Nanobody variants against a Psychromonas 1,4-alpha-glucan branching protein

The target was the 1,4-alpha-glucan branching protein from Psychromonas.

Target sequence: MSIKKQYLKSKPEVKITFEIESKDAADADSISLLSEHNDWQTIEFKKLKSGKFKVAFNVSTATCEGFQYIFQVTNSTGEQSMLLPTGADNYVDNGMNDGGQNAVLKIA

Starting nanobody sequence: QLQLVESGGGLVQAGGSLRLSCTASGSISIGGWFRQGPGKEREFVAYIYLYTDYTYYADSVKGRFTISRDNAKNTLYLQMNSLKSEDTAVYYCAARAGGGRHEKVWGKGTRVTVSS

Structure prediction before any mutation:
Amino acid sequence: MSIKKQYLKSKPEVKITFEIESKDAADADSISLLSEHNDWQTIEFKKLKSGKFKVAFNVSTATCEGFQYIFQVTNSTGEQSMLLPTGADNYVDNGMNDGGQNAVLKIA
Amino acid sequence: QLQLVESGGGLVQAGGSLRLSCTASGSISIGGWFRQGPGKEREFVAYIYLYTDYTYYADSVKGRFTISRDNAKNTLYLQMNSLKSEDTAVYYCAARAGGGRHEKVWGKGTRVTVSS
Repeated sequence: MSIKKQYLKSKPEVKITFEIESKDAADADSISLLSEHNDWQTIEFKKLKSGKFKVAFNVSTATCEGFQYIFQVTNSTGEQSMLLPTGADNYVDNGMNDGGQNAVLKIA
Repeated sequence: QLQLVESGGGLVQAGGSLRLSCTASGSISIGGWFRQGPGKEREFVAYIYLYTDYTYYADSVKGRFTISRDNAKNTLYLQMNSLKSEDTAVYYCAARAGGGRHEKVWGKGTRVTVSS
């Protein structure tokens, strides 16, 4: 699991890249990012020929201090589950009173 | 401000069924049902991510309760089957607003009483 933050020089933006290997994604056929930064709309990871999953997007450093996120994984039988990503800057209660957490990425 | 209004509560016999509704005044991204029984803390019942339809249930209701949505009506539902006396509670709808608003909003609740 890797996270890249690439701050742009001429814009108040950062490019975020998540990359996760198939073995760390519970043998998922597909992975989606669910994130506070876009109101929990899904962004599907691209599955690379190497078997890695990758997603990239830009976030404003002028308006975003950080955001919560989690991964949704879908297995070969179509079953869906939530995966708590490793390597986050922080972890917080997901607010559901179910004992679960969301990952947090710090931006500004 | 986002407002949530629950309805459908009432008195029901054990083994019976009841459907709760929660109508939102605007778009929501994540919605859920919670309940507070007599002398207990508020507990999680079910939630749904509206964009992916991922649902999650408390163990105590799994297989008996179903959360669902109707986007055309901005409404969440909780279908409650095989009701037990321990399901007696005030049921609350909660949701996160869409459109960049991140705060969680609560309804005022609807009472469900399951008699034996």

All structures here were computed models of the complex, and the binding outcomes were predicted from them rather than measured.

1. The first step made Ile30Leu in the binder, where isoleucine had rested against target Trp40 and Met96. Relative to the starting design, the edit greatly weakened the predicted association. The variant could not be placed reliably on the target. Since leucine matches isoleucine in size and hydrophobicity, the site probably depended on where the side chain branched.

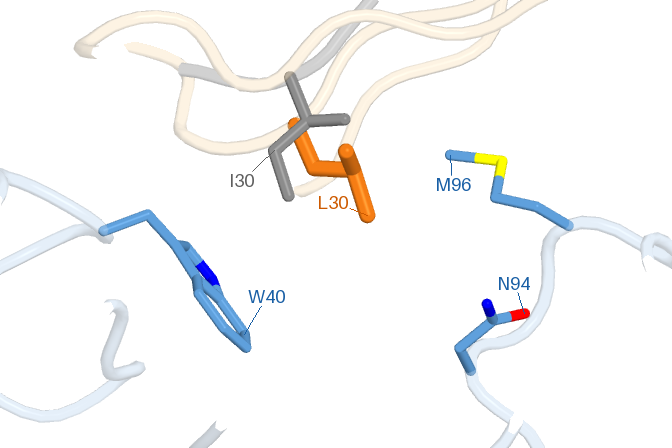
Ile30Leu beside target Trp40, Asn94 and Met96, with the old side chain in gray, the new one in orange and target residues in blue. These views use one predicted model apiece and draw its polar contacts as dashes; the discussion ignores those that don't recur across predictions.

2. Ser29Met + Tyr47Leu + Tyr51Phe changed a serine lying against target Asp39 and Trp40, and tyrosines touching target Met96 and Gln41, respectively. This variant's predicted binding was far weaker than that of the running best, still the starting design. No dependable model of the complex emerged, and the loss could not be assigned to any single edit.

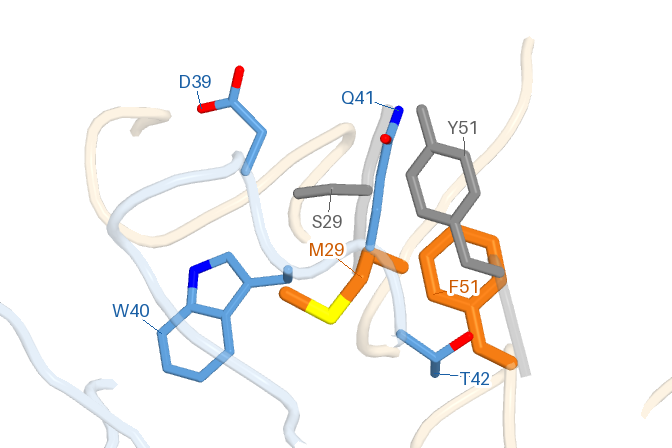
Tyr51Phe and Ser29Met with target Asp39, Trp40, Gln41 and Thr42.

3. Ser29Arg put a long, positively charged side chain in place of the serine next to target Asp39 and Trp40. The variant's modelled engagement with the target faded sharply. Its position was left uncertain. Arginine can pair with aspartate, but there may have been too little room for it here.

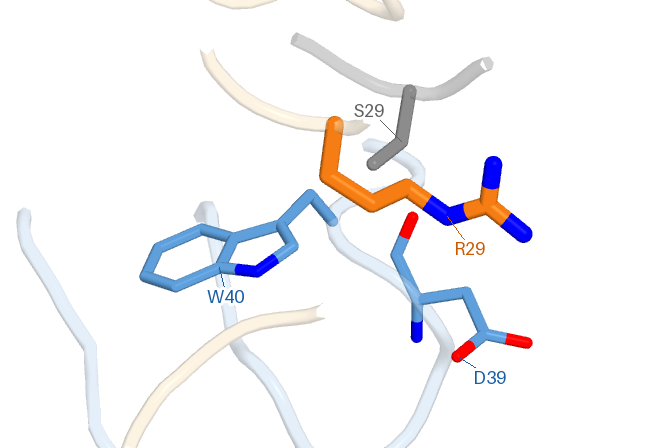
Ser29Arg beside target Asp39 and Trp40.

4. Ser29Asp replaced the same serine, against target Asp39 and Trp40, with a short acidic residue. The edit strongly disfavored predicted binding, and again no trustworthy arrangement was found. Repulsion from Asp39 was plausible, but with both charges faring badly, the simpler inference was that this position suited a small, neutral residue.

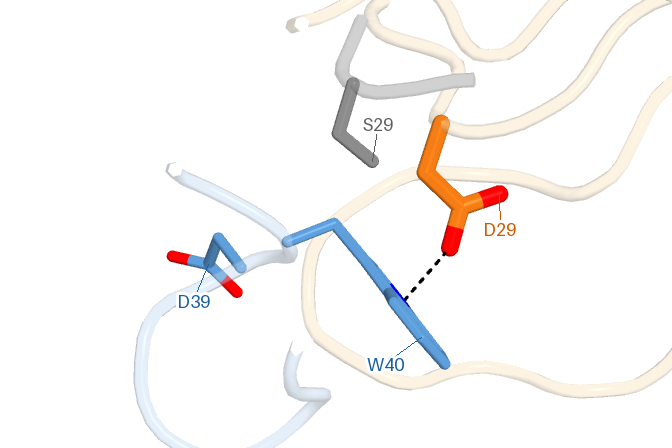
Ser29Asp beside target Asp39 and Trp40.

5. Tyr49Val removed a binder ring that lay across target Leu34, Trp40 and Met82. Relative to the running best, it greatly weakened the computed association. The model gave no reliable contacts for valine, which was probably too short to cover this hydrophobic patch as the broad tyrosine ring had.

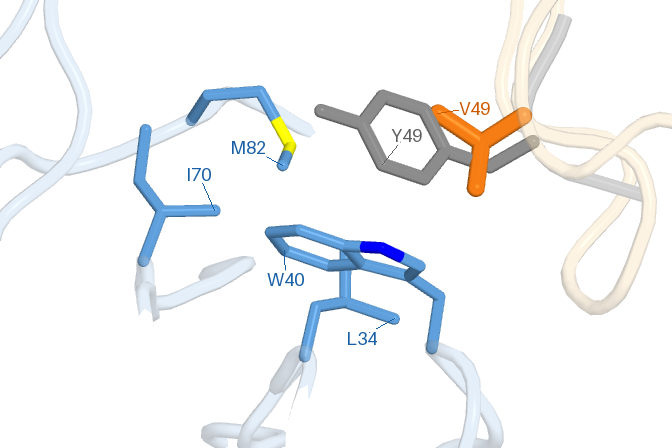
Tyr49Val with target Leu34, Trp40, Ile70 and Met82.

6. Thr52Ala trimmed a threonine that touched target Thr42 and Gln72 and hydrogen-bonded to the latter. Predicted binding was stronger than that of the running best, and the edit was carried forward. Ala52 sat against target Leu34. Binder Tyr51 gained contact with target Trp40 as binder Ser29 lost it, and binder Arg101 replaced His102 against target Glu36. The compact methyl group may have let the loop settle toward the hydrophobic patch, outweighing the lost hydrogen bond.

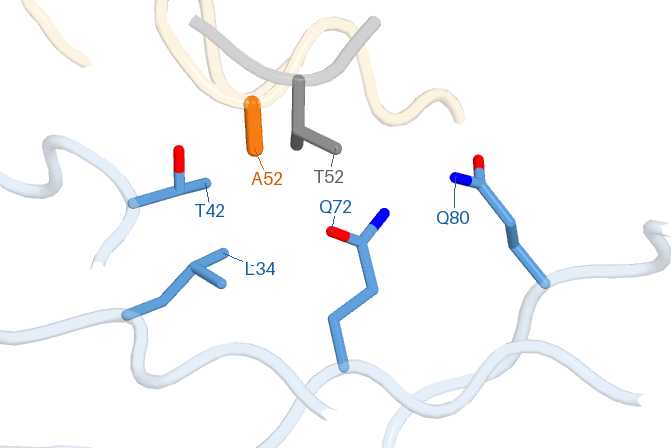
Thr52Ala with target Leu34, Thr42, Gln72 and Gln80.

7. Ile30Leu + Gly100Leu altered the isoleucine on target Trp40 and Met96 and a glycine whose backbone hydrogen-bonded to target Asp39. Modelled engagement fell steeply. Leu30 kept Met96 but lost Trp40, while Leu100 lay against target Gly66, Phe67, Gln68 and Val104. The backbone bonds from binder positions 99 and 100 to Asp39 disappeared, although binder Ser29 gained a hydrogen bond to Trp40. Ile30Leu had already been damaging alone, so the part played by Gly100Leu remained unclear.

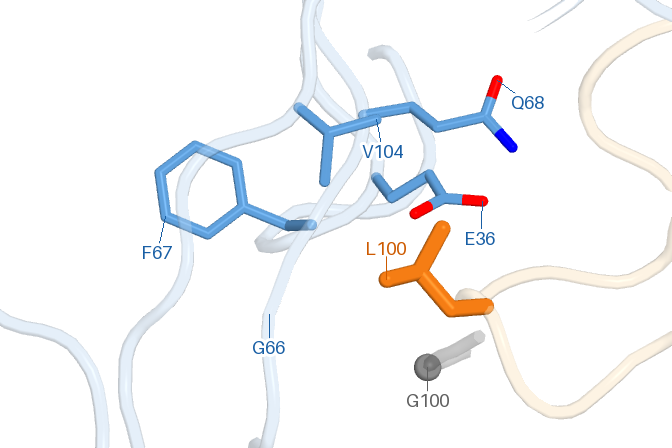
Gly100Leu with target Glu36, Gly66, Phe67, Gln68 and Val104, the old binder superimposed on the new pose.

8. Lys104Phe exchanged a binder lysine, hydrogen-bonded to the backbone of target Gly95, for an aromatic residue. The edit favored predicted binding and joined the running best. Phe104 rested on target Gly95 and Met96; binder Ser29 regained target Trp40, and binder Phe34 lost target Asn97. Covering the Met96 loop with a nonpolar ring was probably worth more than a hydrogen bond from a flexible lysine.

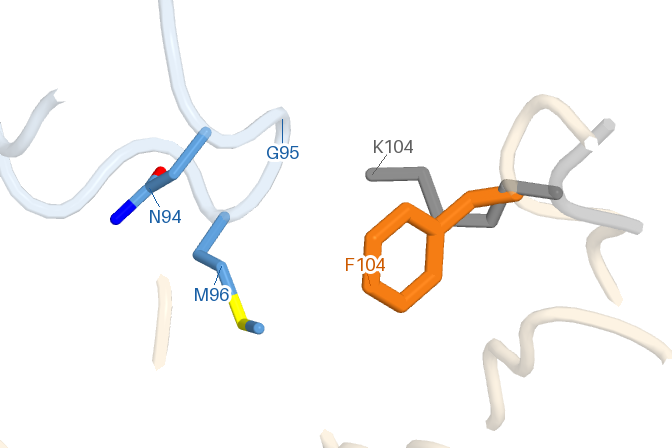
Lys104Phe beside target Asn94, Gly95 and Met96.

9. Arg96Lys + Gly100Ser changed a binder arginine that hydrogen-bonded to the backbone of target Asn94, along with the glycine bonded to target Asp39. Relative to the running best, the pair strengthened the predicted association, and both edits were kept. Those hydrogen bonds were gone, with Lys96 only grazing target Trp40 and Ser100 hardly reaching Asp39. Binder His102, however, displaced Arg101 at target Glu36 and formed a hydrogen bond there. That rearrangement may have helped, but neither edit could be credited separately.

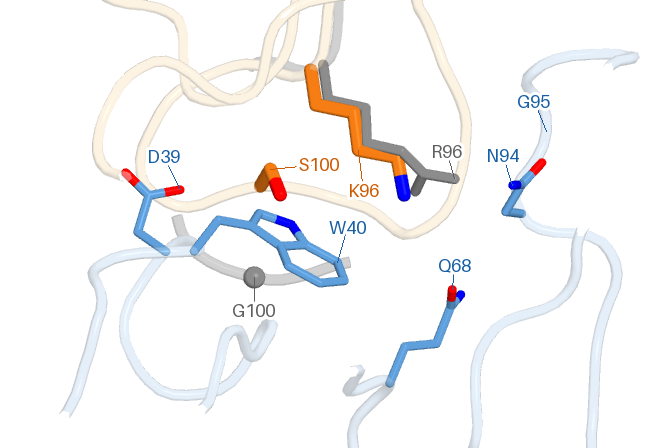
Arg96Lys and Gly100Ser with target Asp39, Trp40, Gln68, Asn94 and Gly95.

10. Tyr47Glu + Ala52Val + Ser100Arg came next. Binder Tyr47 had touched target Met96 and hydrogen-bonded to Asp98, Ala52 had met target Leu34, and Ser100 had brushed target Asp39. The variant's computed binding was far weaker than that of the running best, with no credible placement on the target. Glutamate near Asp98 could have caused repulsion while giving up the ring's packing, though the added bulk at the other positions might also have mattered.

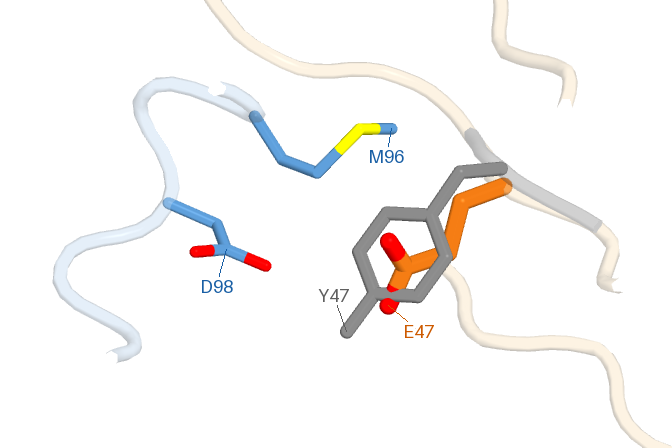
Tyr47Glu beside target Met96 and Asp98.

11. Ile30Tyr introduced a large aromatic side chain where isoleucine met target Trp40 and Met96. The variant's predicted engagement dropped sharply. Its contacts could not be established, but the result fitted the earlier inference that this site needed a particular shape, which a bulky ring probably could not supply.

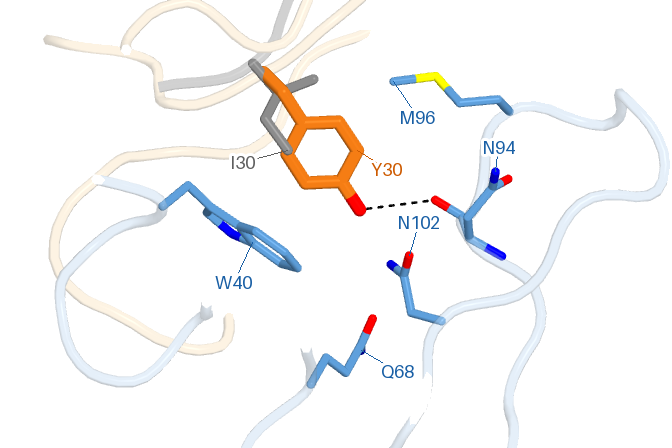
Ile30Tyr with target Trp40, Gln68, Asn94, Met96 and Asn102.

12. Tyr54Trp enlarged a binder ring lying along the target strand at Gln80, Ser81 and Met82. The edit had a roughly neutral influence on predicted binding, and the running best kept tyrosine. Trp54 touched only Met82, suggesting that aromatic contact with this methionine might matter more than contact with its polar neighbors.

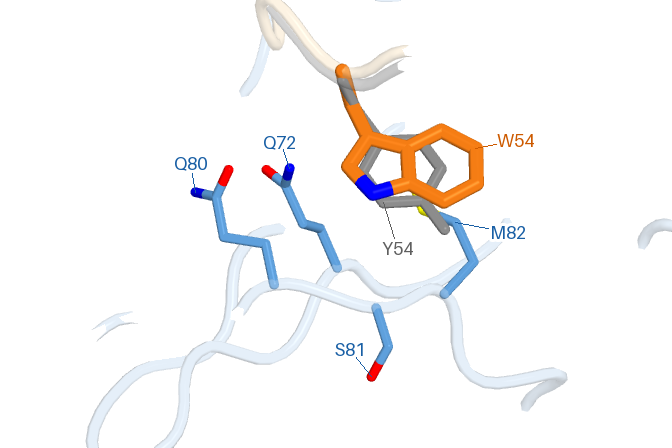
Tyr54Trp with target Gln72, Gln80, Ser81 and Met82.

13. Tyr56His + Gly99Asn + Ser100Gly changed a tyrosine that skimmed target Asp98, a glycine whose backbone bonded to target Asp39, and a serine at the edge of that same aspartate. Relative to the running best, the combination strengthened the modelled association and was carried forward. The restored Gly100 took over the backbone hydrogen bond to Asp39, while Asn99 and His56 made only faint contact with Asp39 and Asp98, respectively. Binder His102 lost its hydrogen bond to target Glu36. These contacts did not explain the gain.

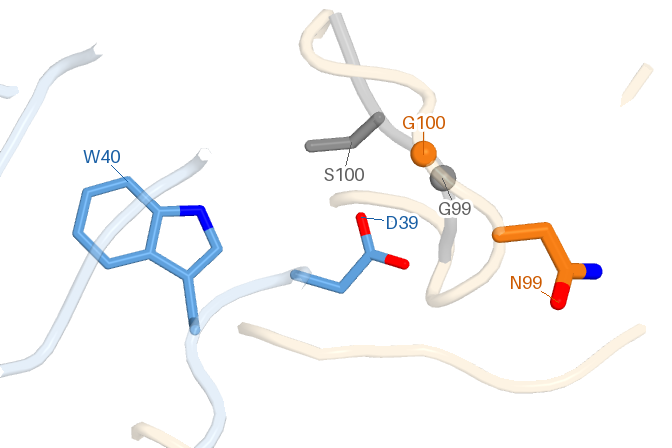
Ser100Gly and Gly99Asn beside target Asp39 and Trp40.

14. Tyr49Pro + Ala52Ser + Tyr54Asn replaced the ring on target Leu34, Trp40, Met82 and Met96, the alanine on target Leu34, and the ring along target Gln80 to Met82. Predicted binding was far weaker than that of the running best, and the binder's placement was unresolved. Losing so much nonpolar surface was a likely cause, and proline may also have distorted the backbone, but the edits' effects could not be separated.

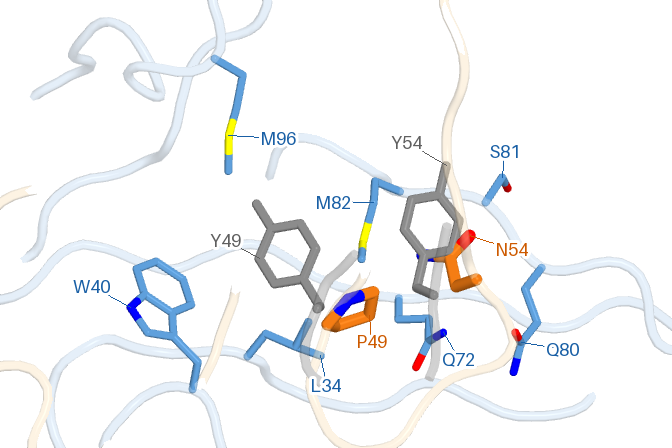
Tyr49Pro and Tyr54Asn with target Leu34, Trp40, Gln80, Met82 and Met96, the variant superimposed on the earlier design's pose.

15. Ile30Ser put a small polar residue in place of the isoleucine on target Trp40 and Met96. The variant's expected engagement faded severely, and no well-defined complex was obtained. Serine presumably left these hydrophobic side chains poorly covered. Smaller, larger and differently branched replacements had thus all ranked far below isoleucine.

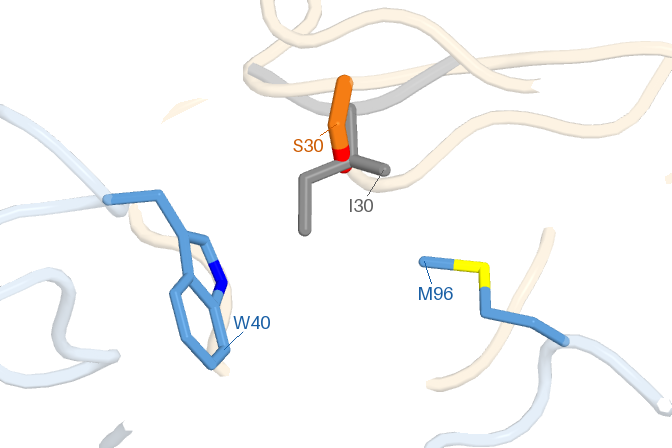
Ile30Ser with target Trp40 and Met96, the variant superimposed on the earlier design's pose.

16. Tyr54Ser + Gly98His altered the tyrosine along target Gln80, Ser81 and Met82 and a binder glycine that scarcely reached target Asp39. Together the edits strongly disfavored predicted binding. Ser54 hydrogen-bonded to target Gln72, binder His98 and Ser29 met Asp39, the binder's Asn99 backbone bonded to it, and binder His56 reached Met82. Meanwhile, binder Phe44, Tyr49 and Tyr51 lost contact with target Asn97, Met96 and Trp40, respectively. The new, mostly polar contacts apparently did not compensate for the lost aromatic packing, though neither edit was tested alone.

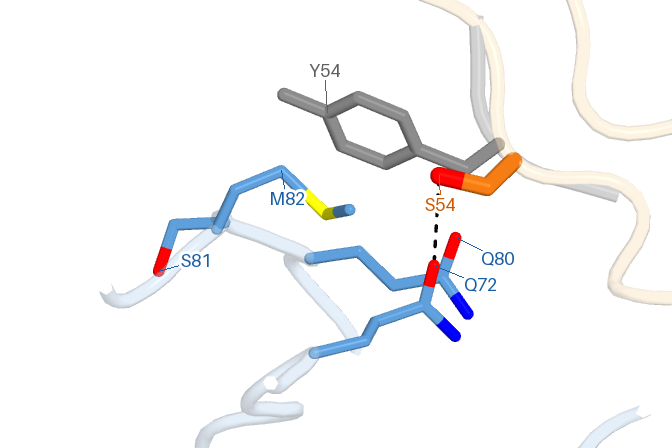
Tyr54Ser with target Gln72, Gln80, Ser81 and Met82.

The best design overall came from step 13 and differed from the start by Thr52Ala + Tyr56His + Arg96Lys + Gly99Asn + Lys104Phe. Its predicted binding ranked far above that of the starting design, and its interface was modelled with confidence.

Final nanobody sequence: QLQLVESGGGLVQAGGSLRLSCTASGSISIGGWFRQGPGKEREFVAYIYLYADYTHYADSVKGRFTISRDNAKNTLYLQMNSLKSEDTAVYYCAAKAGNGRHEFVWGKGTRVTVSS

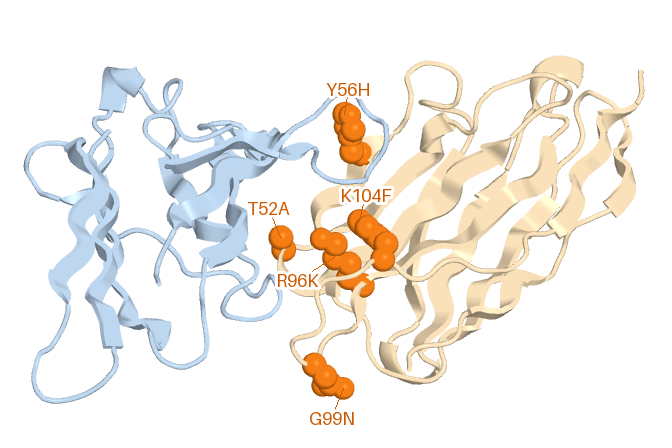
The whole final complex, with the target in pale blue, the binder in pale orange and the side chains that differ from the start as orange spheres.

The predictions favored a binder that covered target Leu34, Trp40, Met82 and Met96 with closely fitting nonpolar side chains. Binder Ile30 and Tyr49 had the clearest support, since single replacements at either were very costly. Around them, the models preferred alanine to threonine at binder position 52 and phenylalanine to lysine at 104, and accepted either tyrosine or tryptophan at 54. Binder Phe34, Phe44 and Tyr47 lined the target loop from Met96 to Asp98, and binder Tyr51 met target Trp40 and Gln41, although none of these was tested alone.

Near the target's acidic residues, the favored design had a small, neutral serine at position 29, a Gly100 backbone hydrogen bond to target Asp39, a Tyr47 hydrogen bond to target Asp98, and His102 against target Glu36. Serine at binder position 100 also appeared in an improved variant, whereas bulky residues there appeared only in combinations that fared poorly. The predictions argued against charge at binder position 29, reshaping Ile30 and shortening Tyr49. Less directly, they also disfavored placing an acid at 47 or trading the ring at 54 for a small polar side chain.